The target is a glutaredoxin domain-containing protein from Spirochaetota.

Target sequence: MLKKHERYNMFESIQWLEKEGRGNPAGLTLLTLSTCGFCKSARRYLEERGLAFRYLELNTISPEDKTAIKEEFRAKFERRPSFPTLIIEENRFLVGFNKEQWDEEIFPDNA

Starting minibinder sequence: QYDIIRIPSDDRDLTYNLAANLRQFAEFEGIEEYEQVLSEDGTELVIRFRDENGVKERVEEFIRDFIDFFQ

Predicted structure:
Amino acid sequence: MLKKHERYNMFESIQWLEKEGRGNPAGLTLLTLSTCGFCKSARRYLEERGLAFRYLELNTISPEDKTAIKEEFRAKFERRPSFPTLIIEENRFLVGFNKEQWDEEIFPDNA
Amino acid sequence: QYDIIRIPSDDRDLTYNLAANLRQFAEFEGIEEYEQVLSEDGTELVIRFRDENGVKERVEEFIRDFIDFFQ
Repeated sequence: MLKKHERYNMFESIQWLEKEGRGNPAGLTLLTLSTCGFCKSARRYLEERGLAFRYLELNTISPEDKTAIKEEFRAKFERRPSFPTLIIEENRFLVGFNKEQWDEEIFPDNA
Repeated sequence: QYDIIRIPSDDRDLTYNLAANLRQFAEFEGIEEYEQVLSEDGTELVIRFRDENGVKERVEEFIRDFIDFFQ
């Protein structure tokens, strides 16, 4: 009955670049800039681990879409996004890319 | 030899976040002799670095794109 593509509830009006993969953790959304080389490293990190995620290079999208993303991010998290931002399970996020931090935060031990 | 970029802003959230982002940018790009100082009141970020291999242009482009979105 329910559609299987409802992996994301945030940013519904935005067309994302999507990567298929494992869906745990869910809701992986990566906010990047095309001028940010370490953002590309963050994207590769997710790809190499076979995770399902979506991303955009926010300096390349329409002003309307930029505004929509900023407004919804602020409404949800009461923060302005920085780069890269990885939204996890649509209830938390990481800023910047550090492989060791991402290893701990994305794949936490059973707690 | 050195390039200095001064980024004044009344938006302290911007200067704090840009400072953190630029540290990661500089490390990733391998920028030589990179230093940054954020004023104690958060109203001016100053960076200094050695411009080699066109890195100044990449730094400036990154800063512009960050500010254009973040504002």

All structures and binding effects here are computed predictions, not measurements.

## Round 1

The bottom line on Asp65Val + Phe66Lys is far poorer predicted binding. In the starting binder's second helix, Asp65 hydrogen-bonds to target Thr35 and Asn59, while Phe66 rests against target Ser82 and Phe83. The variant cannot be placed reliably on the target. Valine's side chain cannot make those hydrogen bonds, and lysine brings charge to a greasy contact, so either could be responsible. The starting design remains the running best.

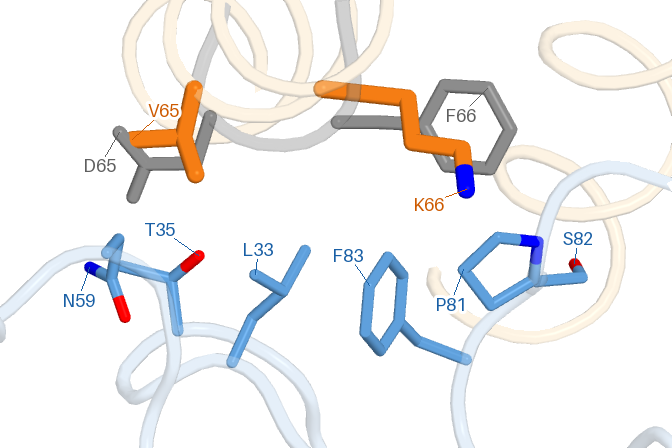
Asp65Val + Phe66Lys near target Thr35, Asn59 and Phe83, with old side chains gray, new ones orange and target residues blue. The close-ups each come from a single predicted structure, whose polar contacts are dashed; the text counts only contacts that most of the models share.

## Round 2

As a result of Asp13Glu + Ala19Ser + Phe28Tyr, predicted affinity is gained, and this variant becomes the running best. All three mutations lie in the first helix. Glu13 keeps the salt bridge to target Arg80 and, perhaps through its longer reach, also lies against that residue and hydrogen-bonds to its backbone. Position 19 makes no steady contact before or after, and Tyr28 covers target Gly37 and Phe38 as phenylalanine does. The contacts point to Glu13, but its effect is not isolated.

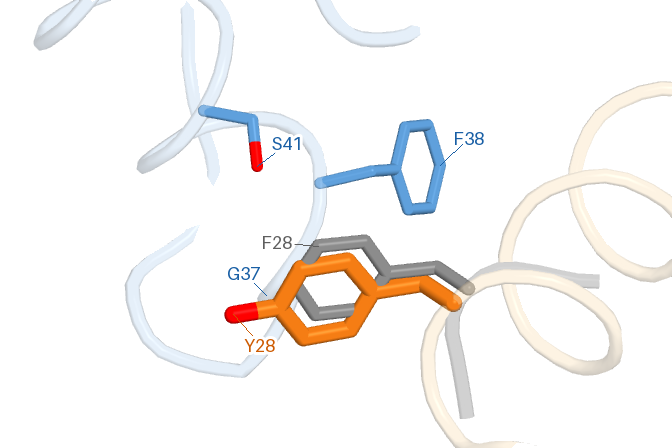
Phe28Tyr beside target Gly37, Phe38 and Ser41.

## Round 3

The Glu13Asp + Gln24Arg + Phe66Tyr variant shows greatly reduced predicted binding. Gln24, in the first helix, touches target Phe38 and Gly96 and hydrogen-bonds to the backbone of Phe97; arginine keeps only the Phe38 contact. Asp13 retains just its salt bridge, while Tyr66 still meets target Phe83. The lost backbone bonds plausibly outweigh a new hydrogen bond from binder Tyr28 to target Ser41.

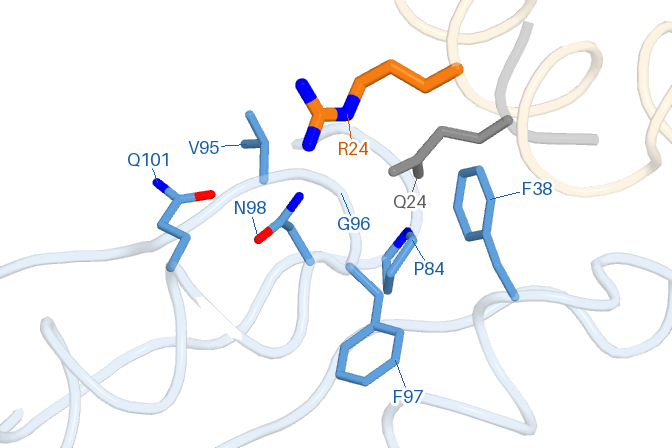
Gln24Arg near target Phe38, Gly96 and Phe97.

## Round 4

Bearing Asn21Asp + Gln24Thr + Phe66Tyr, the binder is predicted to bind less strongly. In the first helix, Asp21 keeps asparagine's hydrogen bond to the target's Phe83 backbone but drops the one to Ser82. Thr24 seems too short to reach target Gly96 and Phe97. Tyr66 adds contact with target Leu33, apparently without making up the difference.

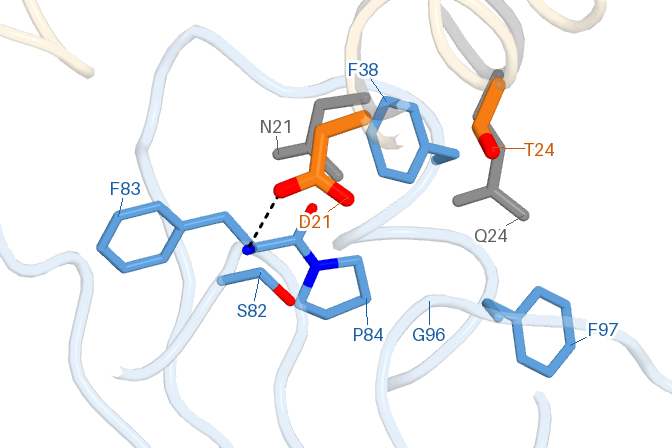
Asn21Asp + Gln24Thr near target Phe38, Ser82, Phe83 and Phe97.

## Round 5

For Glu13Arg + Tyr28Phe, the bottom line is much poorer predicted binding, with no dependable bound arrangement. Phe28 already fits against target Gly37 and Phe38 in the starting design, so suspicion falls on Arg13. It replaces the salt bridge to target Arg80 with a like charge, which should repel.

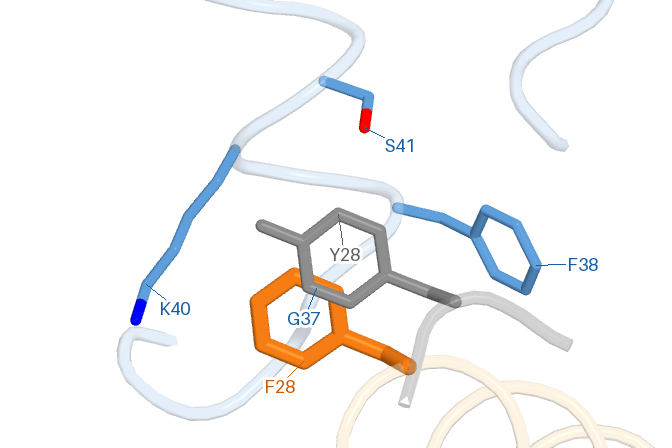
Tyr28Phe beside target Gly37, Phe38, Lys40 and Ser41.

## Round 6

As a result of Tyr28Gln + Phe62Gln, much predicted affinity is lost, and the binder's placement becomes uncertain. Both original rings touch target Phe38, and Phe62, in the second helix, also meets target Leu33 and Cys36. Flexible, polar glutamine is probably a poor cover for this hydrophobic patch.

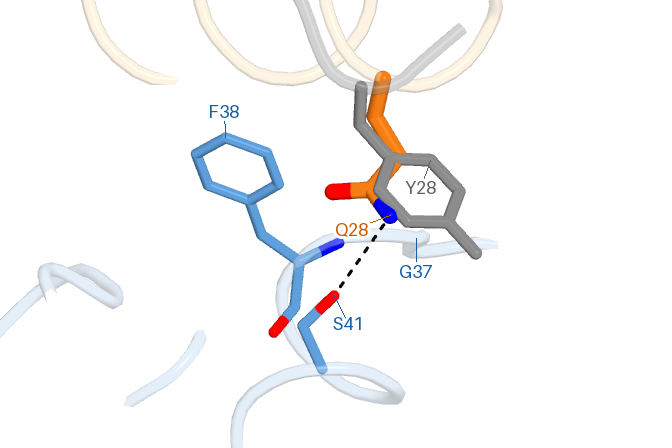
Tyr28Gln beside target Gly37, Phe38 and Ser41.

## Round 7

The Asp65Ile + Phe69Met variant shows sharply reduced modelled binding. Ile65 still touches target Thr35 and Asn59 but gives up aspartate's hydrogen bonds to them. Late in the second helix, Phe69 nestles among target Leu58, Lys66, Lys70, Pro81 and Phe83; methionine trades the Lys70 and Pro81 packing for Leu33 and Asn59. Staying in contact, it seems, does not replace matching the chemistry.

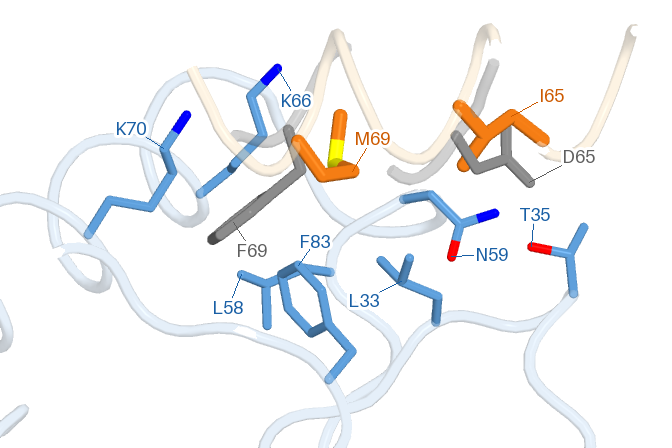
Asp65Ile + Phe69Met among target Thr35, Leu58, Asn59 and Phe83.

## Round 8

Bearing Leu14Glu + Phe66Trp + Phe69Trp, the binder is expected to bind far less strongly. The tryptophans keep the old contacts and add target Ser82 and Ile69. In the first helix, however, position 14 no longer grazes target Arg80, and binder Glu13 loses its entire hold on that arginine. The larger rings or the new neighboring charge may be displacing Glu13.

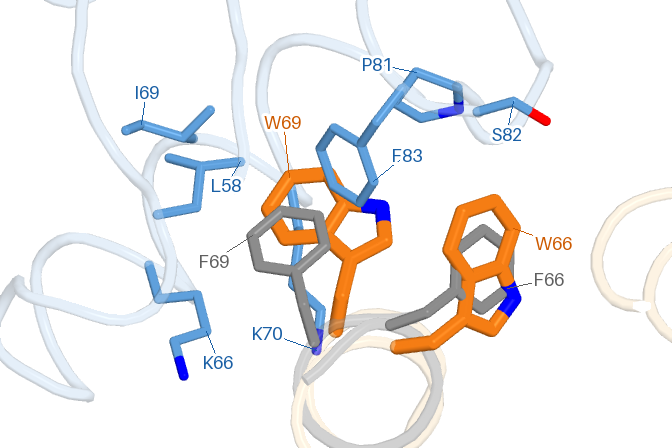
Phe66Trp + Phe69Trp among target Leu58, Ile69, Ser82 and Phe83.

## Round 9

The verdict on Glu13Phe + Phe62Tyr + Phe70Leu is far poorer predicted binding. Phe13 lies against target Arg80 without a salt bridge or hydrogen bond. Tyr62 keeps target Cys36 but exchanges Leu33 and Phe38 for Thr35. At the second helix's end, Leu70 preserves the backbone hydrogen bond to target Arg80 but loses phenylalanine's packing there. Any of these losses could contribute.

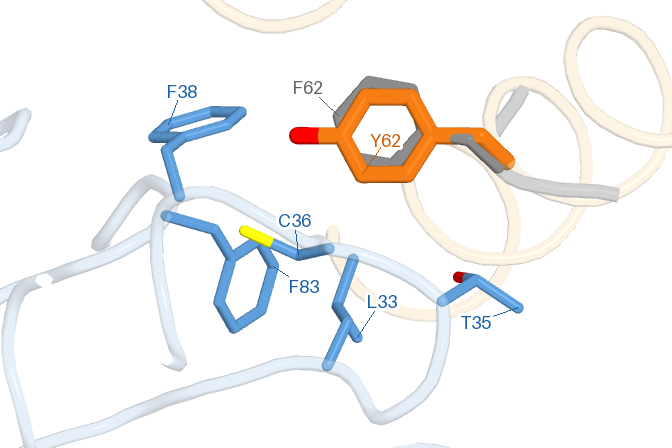
Phe62Tyr near target Leu33, Thr35, Cys36 and Phe38.

## Round 10

With Phe62Asn + Phe70Tyr, computed affinity falls steeply, and no trustworthy complex emerges. Small, polar asparagine is unlikely to replace Phe62 against target Leu33, Cys36 and Phe38. Adding a hydroxyl to the ring beside target Arg80 looks milder, though the two effects cannot be separated.

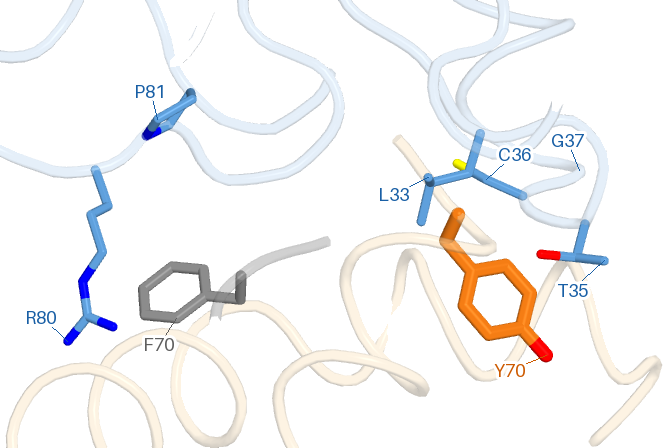
Phe70Tyr near target Arg80 and Pro81, with the variant laid onto the earlier design's pose.

## Round 11

The Gln24Met + Tyr28Trp + Glu61Gln variant shows much weaker predicted binding. Trp28 adds contact with target Ser41, and Gln61, in the second helix, settles against target Thr35, which glutamate only brushes. Met24, however, keeps target Phe38 while losing Gly96 and the Phe97 backbone bond. Arginine and threonine lose the same contacts, suggesting that glutamine's length and amide both matter.

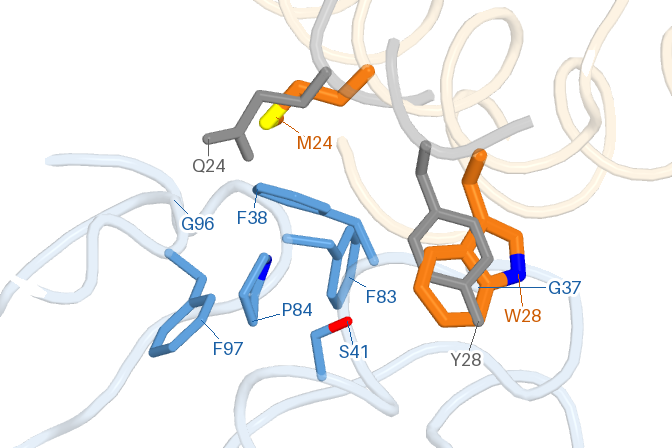
Gln24Met + Tyr28Trp near target Phe38, Ser41, Gly96 and Phe97.

## Round 12

Carrying Glu13Gln + Asn17Trp, the binder is predicted to bind much less strongly, and its position is unresolved. Gln13 removes the charge that pairs with target Arg80. One helical turn away, tryptophan may be too bulky for the spot where Asn17 touches target Ser82.

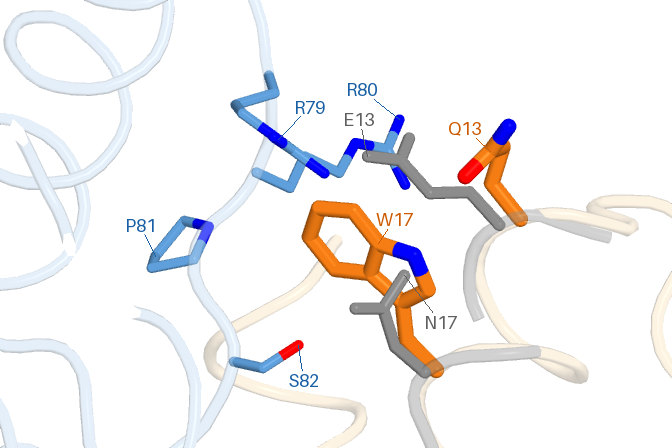
Glu13Gln + Asn17Trp along target Arg79, Arg80, Pro81 and Ser82.

## Round 13

The bottom line on Phe62Ala + Phe69Asp + Gln71Ala is far poorer modelled binding. Ala62 leaves the hydrophobic patch and merely skims target Thr35. Asp69 gains a salt bridge to target Lys66 but loses the ring's packing against Lys70 and Pro81. The binder's terminal residue 71 keeps its backbone bond to target Lys70. A new charge pair apparently cannot pay for removing both rings.

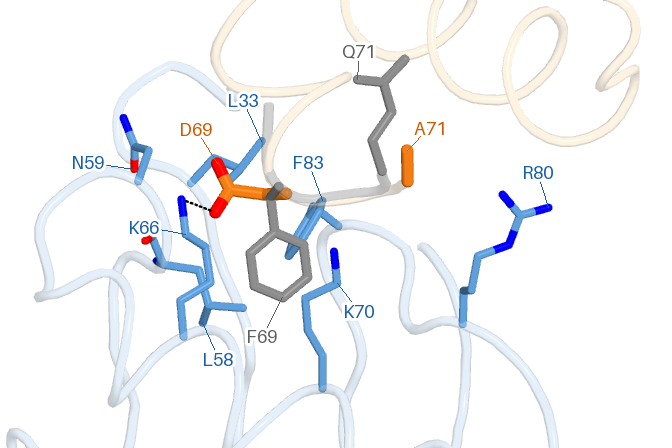
Phe69Asp + Gln71Ala near target Leu58, Lys66, Lys70 and Phe83.

## Round 14

As a result of Glu13Lys + Glu61Ile + Phe70Leu, predicted affinity drops sharply, leaving no reliable contacts to inspect. Repulsion between Lys13 and target Arg80 is a reasonable guess. Glu61 has little contact to lose, while Leu70 may again forfeit packing against that arginine.

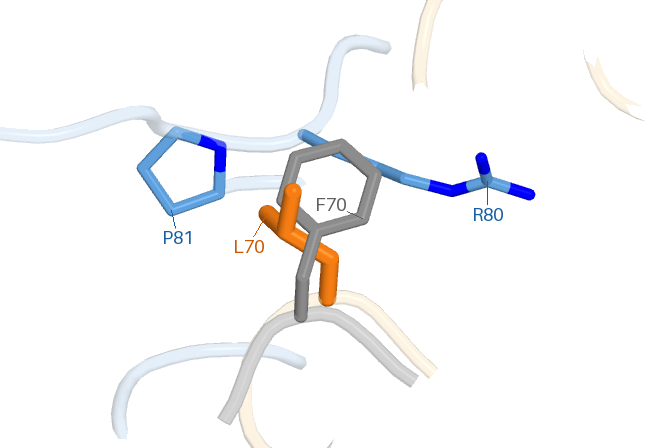
Phe70Leu beside target Arg80 and Pro81.

## Round 15

The Glu13Asn + Phe62Pro + Phe69Tyr variant shows greatly reduced computed binding and cannot be positioned with confidence. Asn13 lacks the charge for target Arg80, and Pro62 removes a ring from the hydrophobic patch while probably distorting its helix. Against that background, little can be learned about Tyr69.

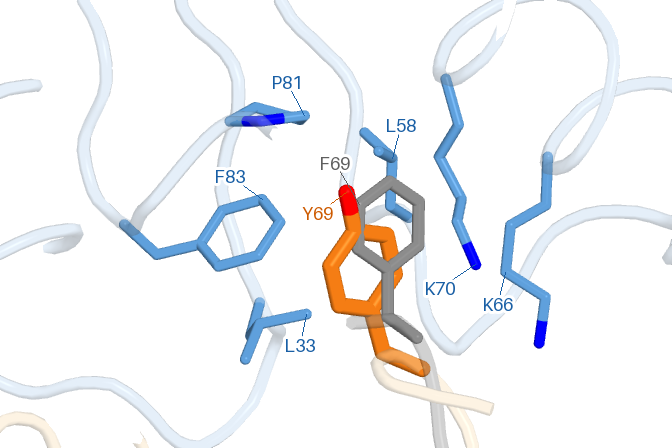
Phe69Tyr among target Leu58, Lys66, Lys70 and Phe83.

## Round 16

Bearing Glu13Thr + Glu61Met, the binder is expected to hold the target far more weakly, with no credible bound structure. Since Glu61 only brushes target Thr35, the likelier cause is that short, neutral threonine cannot reproduce Glu13's grip on target Arg80.

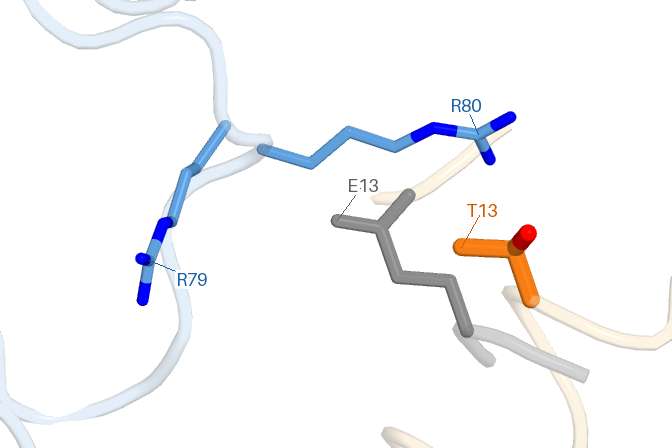
Glu13Thr beside target Arg79 and Arg80.

## Round 17

The bottom line on Asn21Ala + Phe70Met is improved predicted binding, so this variant replaces the round 2 design as the running best. Ala21 gives up the hydrogen bonds to target Ser82 and Phe83, and only lightly touches Phe38 and Phe83. Met70 keeps both the packing and the backbone bond with target Arg80. Elsewhere, binder Asp65 and Phe66 gain contact with target Leu33. Small, helix-favoring alanine may let the binder settle better, but the contacts do not clearly explain the gain, and neither mutation is tested alone.

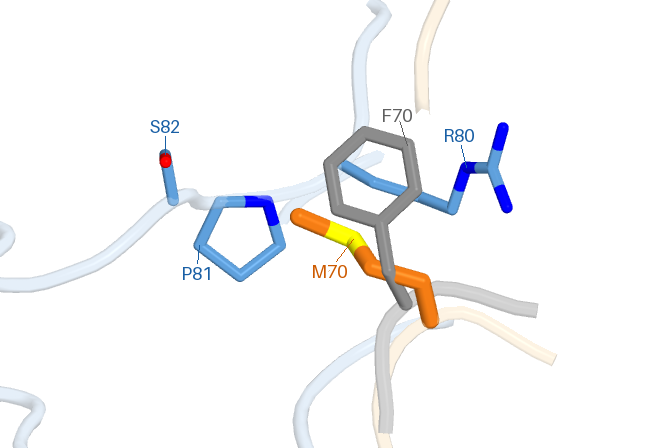
Phe70Met beside target Arg80, Pro81 and Ser82.

## The final design

The overall best is the round 17 design, which carries Asp13Glu + Ala19Ser + Asn21Ala + Phe28Tyr + Phe70Met. Its interface is confidently modelled, and its predicted binding is far better than the starting design's.

Final sequence: QYDIIRIPSDDRELTYNLSAALRQFAEYEGIEEYEQVLSEDGTELVIRFRDENGVKERVEEFIRDFIDFMQ

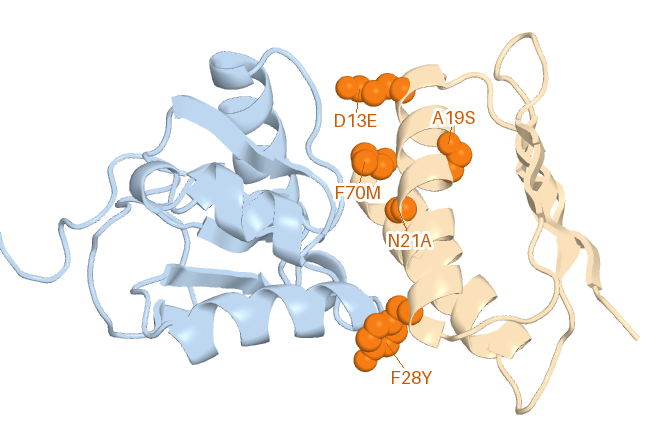
The final complex, with the target pale blue, the binder pale orange and side chains that differ from the start as orange spheres.

## What this target wants

The predictions favor acidic side chains facing target Arg80, supplied by the binder's loop residue Asp11 and by Glu13. They also favor precisely placed polar groups: Gln24 for the target's Phe97 backbone, and Asp65 for target Thr35 and Asn59.

Aromatic rings carry much of the remaining interface. Binder Phe25, Tyr28 and Phe62 gather around target Phe38, while binder Phe66 and Phe69 cover target Phe83 and the nearby leucines. A small Ala21 paired with a flexible, hydrophobic Met70 is also favored.

The predictions argue against neutral or positive residues at binder position 13, replacing Gln24, hydrophobic residues at 65, and small or polar replacements for the rings at 62, 66 and 69. Variants with added tryptophans fare poorly even when they gain contacts. Because every round combines mutations, these preferences for individual positions remain inferences.